The target is a MarR family transcriptional regulator from Cytophagales, possibly a single domain of it.

Target sequence: MKNSEKSYFCNCLFFSSASFARNMSKLADEAFARTGWSPSYAFVMITVNRFDEGVIPSRIAKELHLTPSTVTRLLDKLEQKSMVQREADGKNSLVKPTEKSLALNDELMDSWNTLFESYKALLGEEFSGRLADQLYDASEKIKNH

Starting minibinder sequence: SARRRRALRRAYILLMYLQHMIVRARARAGASSSSAEGLVEALSSSERREAEREFRESGPESESELREGAEEFGFSEELLEFALALFRAR

Here is the predicted structure of the unmutated complex.
Amino acid sequence: MKNSEKSYFCNCLFFSSASFARNMSKLADEAFARTGWSPSYAFVMITVNRFDEGVIPSRIAKELHLTPSTVTRLLDKLEQKSMVQREADGKNSLVKPTEKSLALNDELMDSWNTLFESYKALLGEEFSGRLADQLYDASEKIKNH
Amino acid sequence: SARRRRALRRAYILLMYLQHMIVRARARAGASSSSAEGLVEALSSSERREAEREFRESGPESESELREGAEEFGFSEELLEFALALFRAR
Repeated sequence: MKNSEKSYFCNCLFFSSASFARNMSKLADEAFARTGWSPSYAFVMITVNRFDEGVIPSRIAKELHLTPSTVTRLLDKLEQKSMVQREADGKNSLVKPTEKSLALNDELMDSWNTLFESYKALLGEEFSGRLADQLYDASEKIKNH
Repeated sequence: SARRRRALRRAYILLMYLQHMIVRARARAGASSSSAEGLVEALSSSERREAEREFRESGPESESELREGAEEFGFSEELLEFALALFRAR
């Protein structure tokens, strides 16, 4: 980005973080396009595929920093497409991978690695690591206010 | 075999997770630290607990599975040594 194109709000954390999130989402869309799934669904599958014995939706929400309602909507669609299956486990639903999702796993992981390498190349490894650490800490402070 | 494919999948998932963690650890450790032990020491206590949980719940069951996964999927020697240091510290 050229210096002459800075906007009035470029020093505002609210707008700069929103802009950064949009730009990162664009990189993620590009990286995951070959999987046929948008990043949100892809990362739910990646998370579920970690747990052969199943995982409850609240754990998925925690791992991905998503609300419970968002996780429910994503899981509903994935189940409709046979990428996950749900089983009753007392009051919870236990989410397990399907063979279809496991068959896609290498492609999902390759796309995640493509995203990682893309922003590492654009931002530099040291800067990207510091930024990730600082964003996590800042986000937790705001969340816990 | 199905068992072998499962072991490779578990290693891949864990190594990708640790790949993001090592970048953060390296940023904290600075340019002078390059040892696996130094990078493990740079982890926060919550990151260390998280990594130990991931190994226990969803990670490979042996060092040989971890090495095989790193080789199969082309992960760096540095990441493998970081993962092995965490595996041994369990």

Every structure and effect described here is a prediction, and none rests on a binding measurement.

## Arginine at position 20

What happens on changing histidine 20 to arginine in the binder's first helix? The substitution is predicted to weaken binding relative to the parent sequence, meaning the best design so far. His20 rests against the target's Trp112 and Phe116 and hydrogen-bonds to its Tyr119. The variant cannot be placed reliably on the target, perhaps because a long, charged side chain suits these aromatic surroundings poorly.

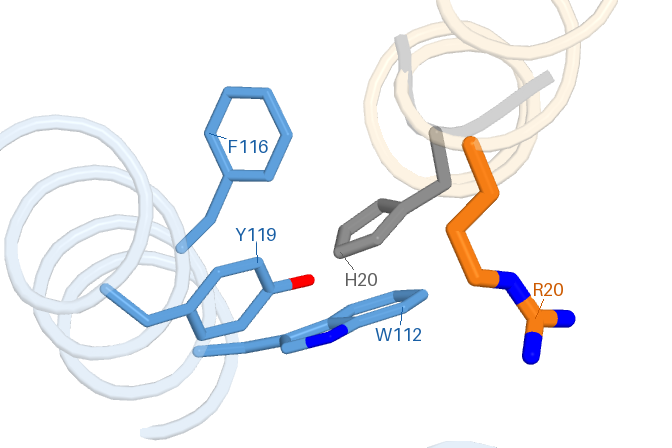
Histidine 20 to arginine, overlaid on the parent's pose, with the old side chain gray, the new one orange, and target residues Trp112, Phe116 and Tyr119 blue. The close-ups each come from a single predicted structure, whose polar contacts are dashed; the text follows the consensus of the predictions, so the two can differ.

## Phenylalanine at position 19

How does the neighboring position respond to changing glutamine 19 to phenylalanine? This is predicted to be damaging. Gln19 hydrogen-bonds to the target's Asn113 and touches its Phe116. Pairing aromatic rings can be favorable, but this variant has no dependable binding pose, so the rigid ring may fit less well than flexible glutamine.

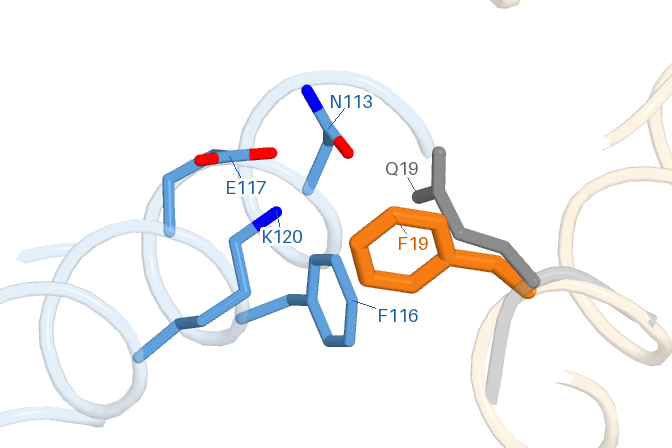
Glutamine 19 to phenylalanine, overlaid on the parent's pose, near target Asn113, Phe116, Glu117 and Lys120.

## Leucine at position 9

What follows from changing arginine 9 to leucine, earlier in the same helix? Binding is predicted to weaken. Arg9 forms a salt bridge with the target's Asp52, hydrogen-bonds to the backbone of its Asn49, and lies against its Leu102 and Asn105. Leucine could offer nonpolar contact but none of the polar bonding, and the variant's placement becomes uncertain.

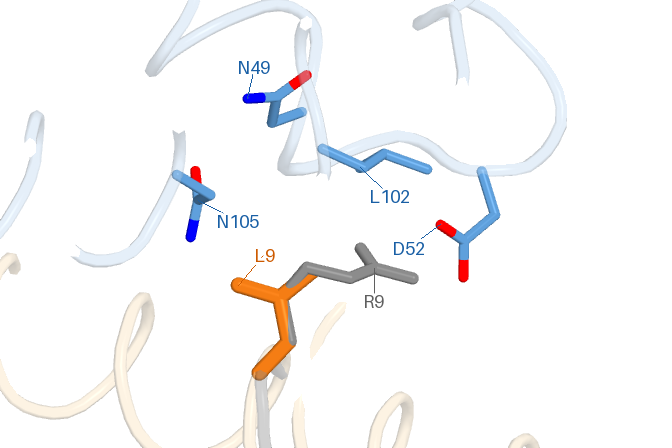
Arginine 9 to leucine, overlaid on the parent's pose, with target Asn49, Asp52, Leu102 and Asn105.

## Serine at position 9

And what of arginine 9 to serine? It too is predicted to be damaging, and no trustworthy pose emerges. Serine can form hydrogen bonds, but it is uncharged and probably too short to reach the target's Asn49 and Asp52.

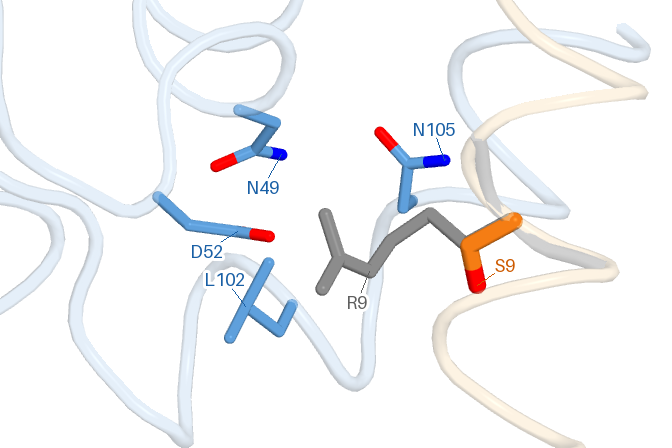
Arginine 9 to serine, overlaid on the parent's pose, beside target Asn49, Asp52, Leu102 and Asn105.

## Glutamine at position 9

How does arginine 9 to glutamine fare? The variant is predicted to weaken binding, again without a settled pose. Glutamine is polar and longer than serine, yet cannot form a salt bridge with the target's Asp52. Together, these substitutions suggest that the site needs arginine's combination of reach and positive charge.

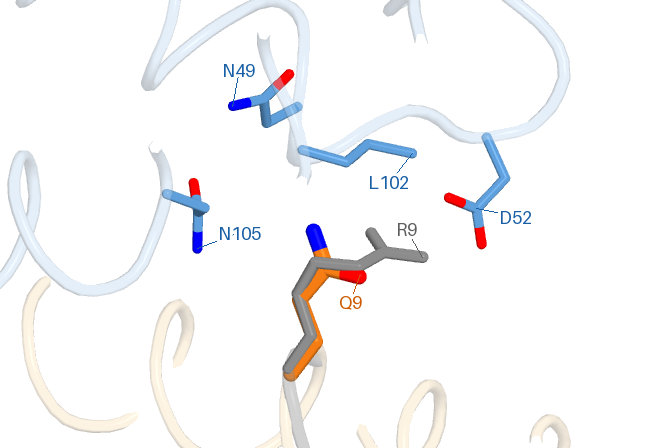
Arginine 9 to glutamine, overlaid on the parent's pose, among target Asn49, Asp52, Leu102 and Asn105.

## Arginine at position 12

What does tyrosine 12 to arginine do, one helical turn along? It is predicted to strengthen binding greatly, and this variant becomes the parent sequence. Tyr12 lies against the target's Met109 and hydrogen-bonds to its Asp110. Arg12 keeps the Met109 contact and forms salt bridges with both Asp106 and Asp110, so matching this acidic patch probably explains the gain.

Elsewhere, the binder's Met16 and Ser58 pick up contacts with the target's Phe116 and Phe51, respectively, while Gln19 loses its hydrogen bond to the target's Asn113.

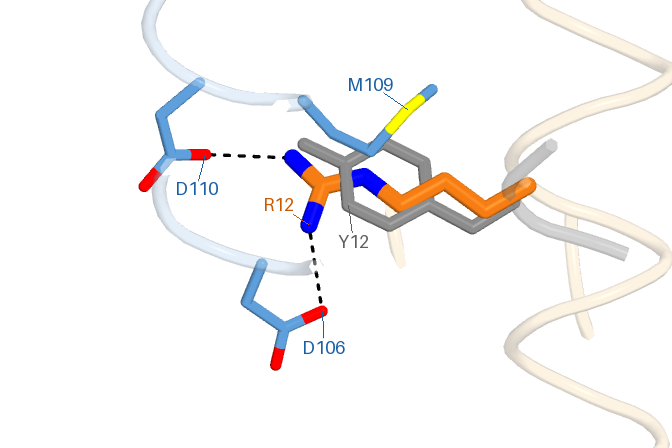
Tyrosine 12 to arginine, with target Asp106, Met109 and Asp110.

## Positions 16 and 28

What comes of combining methionine 16 to leucine with arginine 28 to tyrosine, both in the first helix? The pair is predicted to weaken binding. Leu16 keeps methionine's contacts with the target's Met109, Trp112 and Asn113 but misses Phe116. Tyr28 touches and hydrogen-bonds to the target's Asp133, where Arg28 makes a salt bridge.

Other contacts shift too: the binder's Gln19 regains its hydrogen bond, and its Ser58 leaves the target's Phe51. Losing the charge pair is a plausible cost, but neither substitution is tested alone.

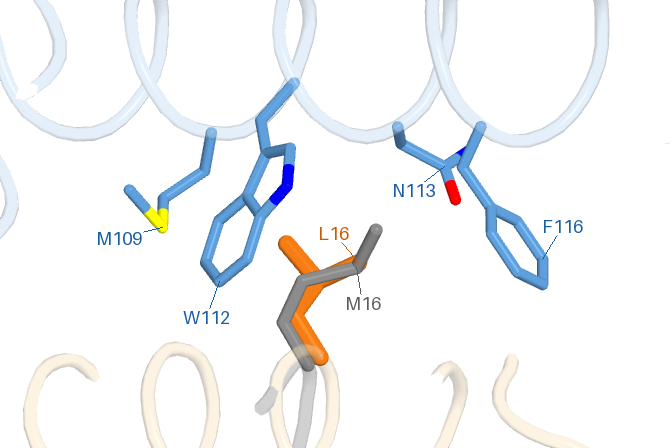
Methionine 16 to leucine, with target Met109, Trp112, Asn113 and Phe116.

## Positions 71 and 85

What is the effect of glutamate 71 to lysine in the binder's fourth helix, together with alanine 85 to valine in its fifth? The combination is predicted to be advantageous, and both substitutions enter the parent sequence. Neither position touches the target consistently, before or after. The contacts therefore do not explain the gain, and the credit cannot be divided.

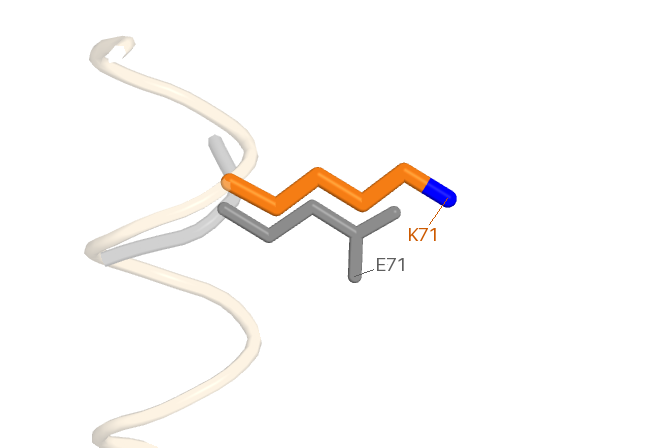
Glutamate 71 to lysine, with no target residue close enough to draw.

## Proline at position 26

How does the design respond to arginine 26 to proline, late in the first helix? Predicted binding weakens sharply. Arg26 forms a salt bridge with the target's Glu125, whereas Pro26 makes no lasting contact, and the binder's Ala27 also loses touch with the target's Gly129. Proline lacks the backbone hydrogen that a helix uses for bonding, so local distortion may compound the loss of charge.

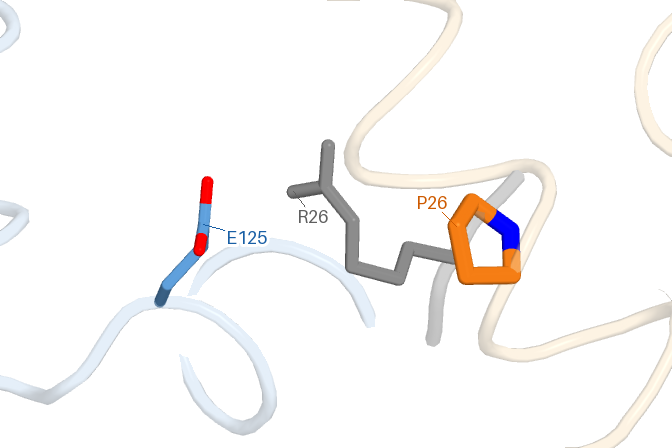
Arginine 26 to proline, beside target Glu125.

## Methionine at position 20

What about histidine 20 to methionine? It is predicted to be tolerated, with no clear gain, so the parent sequence stays. Met20 still sits against the target's Trp112 and Phe116 but lacks the hydrogen bond to its Tyr119. Considered alongside the arginine variant, this suggests that uncharged packing matters more here than that bond.

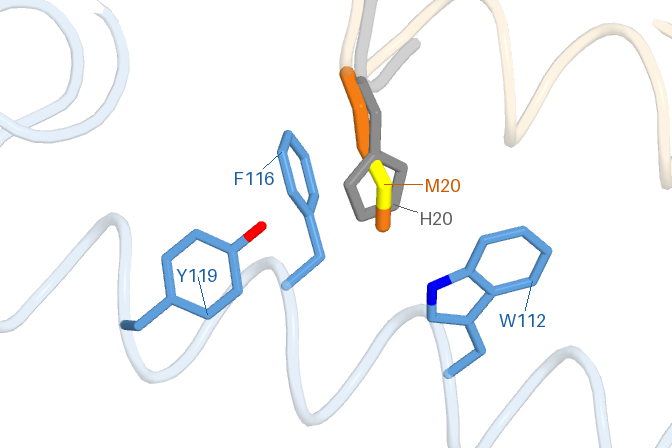
Histidine 20 to methionine, with target Trp112, Phe116 and Tyr119.

## Histidine at position 54

What happens with glutamate 54 to histidine, in the binder's third helix? This substitution is predicted to strengthen binding and is carried forward. Glu54 forms salt bridges with the target's Arg50 and Arg59, but also lies near its negatively charged Glu63. His54 instead rests against Arg50 and hydrogen-bonds to it.

The binder's Ser58 trades its contact with the target's Phe51 for a hydrogen bond to Arg50, and the binder's Arg6 loses a salt bridge to the target's Glu53. Relief of charge repulsion and a closer fit around Arg50 may outweigh the lost salt bridges.

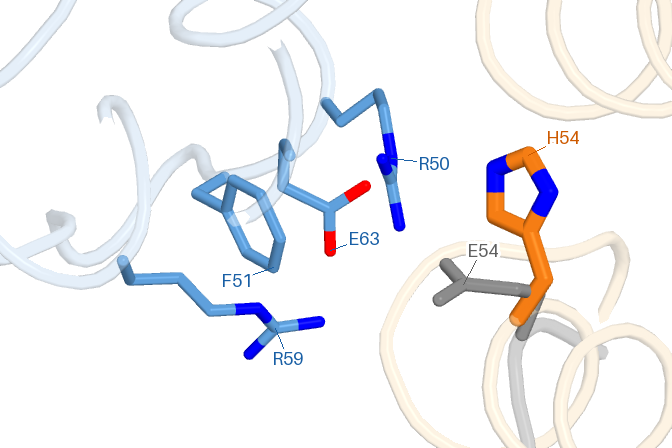
Glutamate 54 to histidine, with target Arg50, Phe51, Arg59 and Glu63.

## Position 19 revisited

How does glutamine 19 to phenylalanine behave in the current parent sequence? Once more, it is predicted to be damaging. Phe19 touches the target's Phe116 as Gln19 does, but the binder's Met16 loses its contact with that ring. This parent already lacks the hydrogen bond to the target's Asn113, so awkward bulk is a likelier explanation for both results.

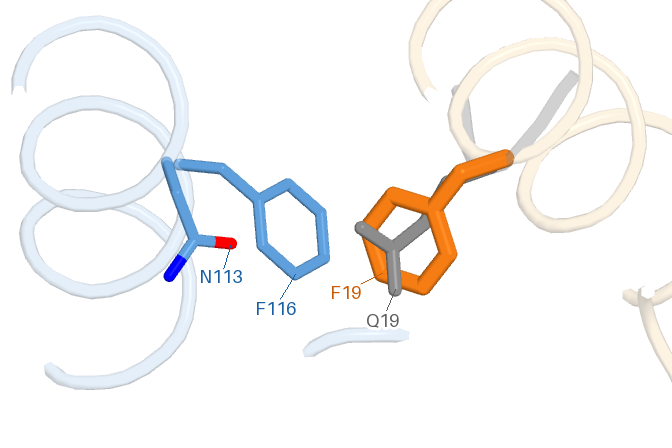
Glutamine 19 to phenylalanine, with target Asn113 and Phe116.

## Leucine at position 48

Does arginine 48 to leucine, in the third helix, make a difference? Predicted binding is essentially unchanged, and the substitution is not kept. Neither side chain engages the target steadily, so this arginine has no interface bond to lose.

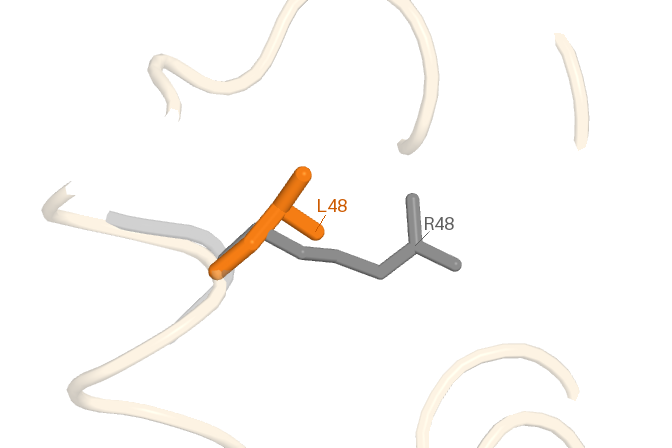
Arginine 48 to leucine, with no target residue near enough to show.

## Valine at position 72

What results from glutamate 72 to valine in the fourth helix? The change is predicted to be tolerated without benefit, leaving the parent sequence as it is. Neither residue holds a contact with the target, and removing this negative charge appears to matter little.

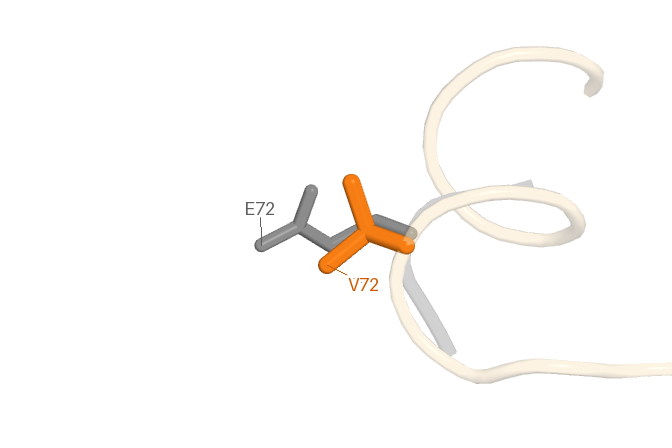
Glutamate 72 to valine, with no target residue within drawing range.

## Positions 16 and 52

What if methionine 16 to alanine accompanies glutamate 52 to alanine, in the binder's third helix? The pair is predicted to leave binding about the same and is not adopted. Ala16 retains contact with the target's Trp112 but gives up Met109, Asn113 and Phe116. Binder position 52 has no steady target contact either way.

The binder's His20 gains a hydrogen bond to the target's Trp112, which may compensate. Met16 thus seems less essential than its broad contact suggests, although the second substitution could mask a cost.

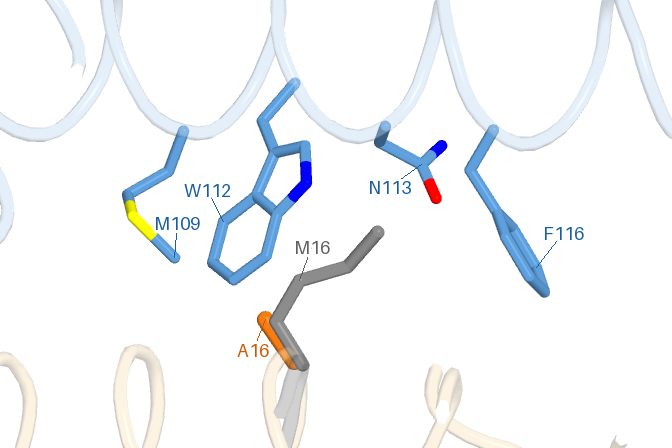
Methionine 16 to alanine, with target Met109, Trp112, Asn113 and Phe116.

## Positions 23 and 54

What is the outcome of valine 23 to phenylalanine, in the first helix, combined with histidine 54 to glutamate? This variant is predicted to be severely damaging. Val23 touches the target's Phe116 and Glu125, while Phe23 leaves Glu125 and spreads across Phe116, Tyr119, Lys120, Ser128 and Gly129. Meanwhile, the binder's Met16, His20 and Arg26 lose their links to the target's Phe116, Tyr119 and Glu125, respectively.

Glu54 restores its salt bridges but also its closeness to the target's Glu63, undoing an earlier gain. The large ring may add to that cost by displacing its neighbors, though it is not tested alone.

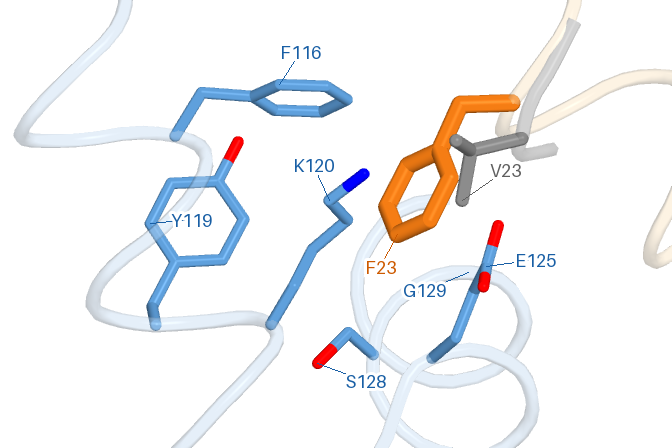
Valine 23 to phenylalanine, with target Phe116, Tyr119, Lys120, Glu125, Ser128 and Gly129.

## The resulting design

The best design carries tyrosine 12 to arginine, glutamate 54 to histidine, glutamate 71 to lysine and alanine 85 to valine. It is predicted to bind far better than the starting sequence, with a confidently modelled interface.

Its sequence is: SARRRRALRRARILLMYLQHMIVRARARAGASSSSAEGLVEALSSSERREAERHFRESGPESESELREGAKEFGFSEELLEFALVLFRAR

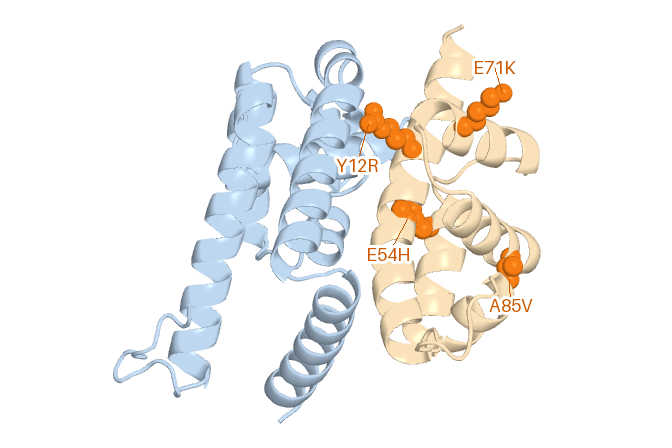
The whole final complex, with the target pale blue, the binder pale orange, and side chains that differ from the start as orange spheres.

## What this target wants

The predictions favor a first helix whose arginines meet the target's acidic residues. The clearest cases are binder Arg9 at target Asp52 and binder Arg12 at target Asp106 and Asp110. The binder's Arg26 pairs with target Glu125, Arg6 with target Asp52, and Arg24 and Arg28 with target Asp133, though these are less directly tested.

Against the target's Trp112 and Phe116, the predictions favor uncharged side chains of moderate size: histidine or methionine at binder position 20, glutamine at 19 and valine at 23, with some apparent freedom at 16. On the third helix, they prefer histidine to glutamate at position 54, where the target's Arg50 has Glu63 nearby. Lys71 and Val85 help as a pair for reasons the contacts do not reveal.

The predictions argue against giving up Arg9, and against arginine at 20, phenylalanine at 19, proline at 26 and possibly a large ring at 23.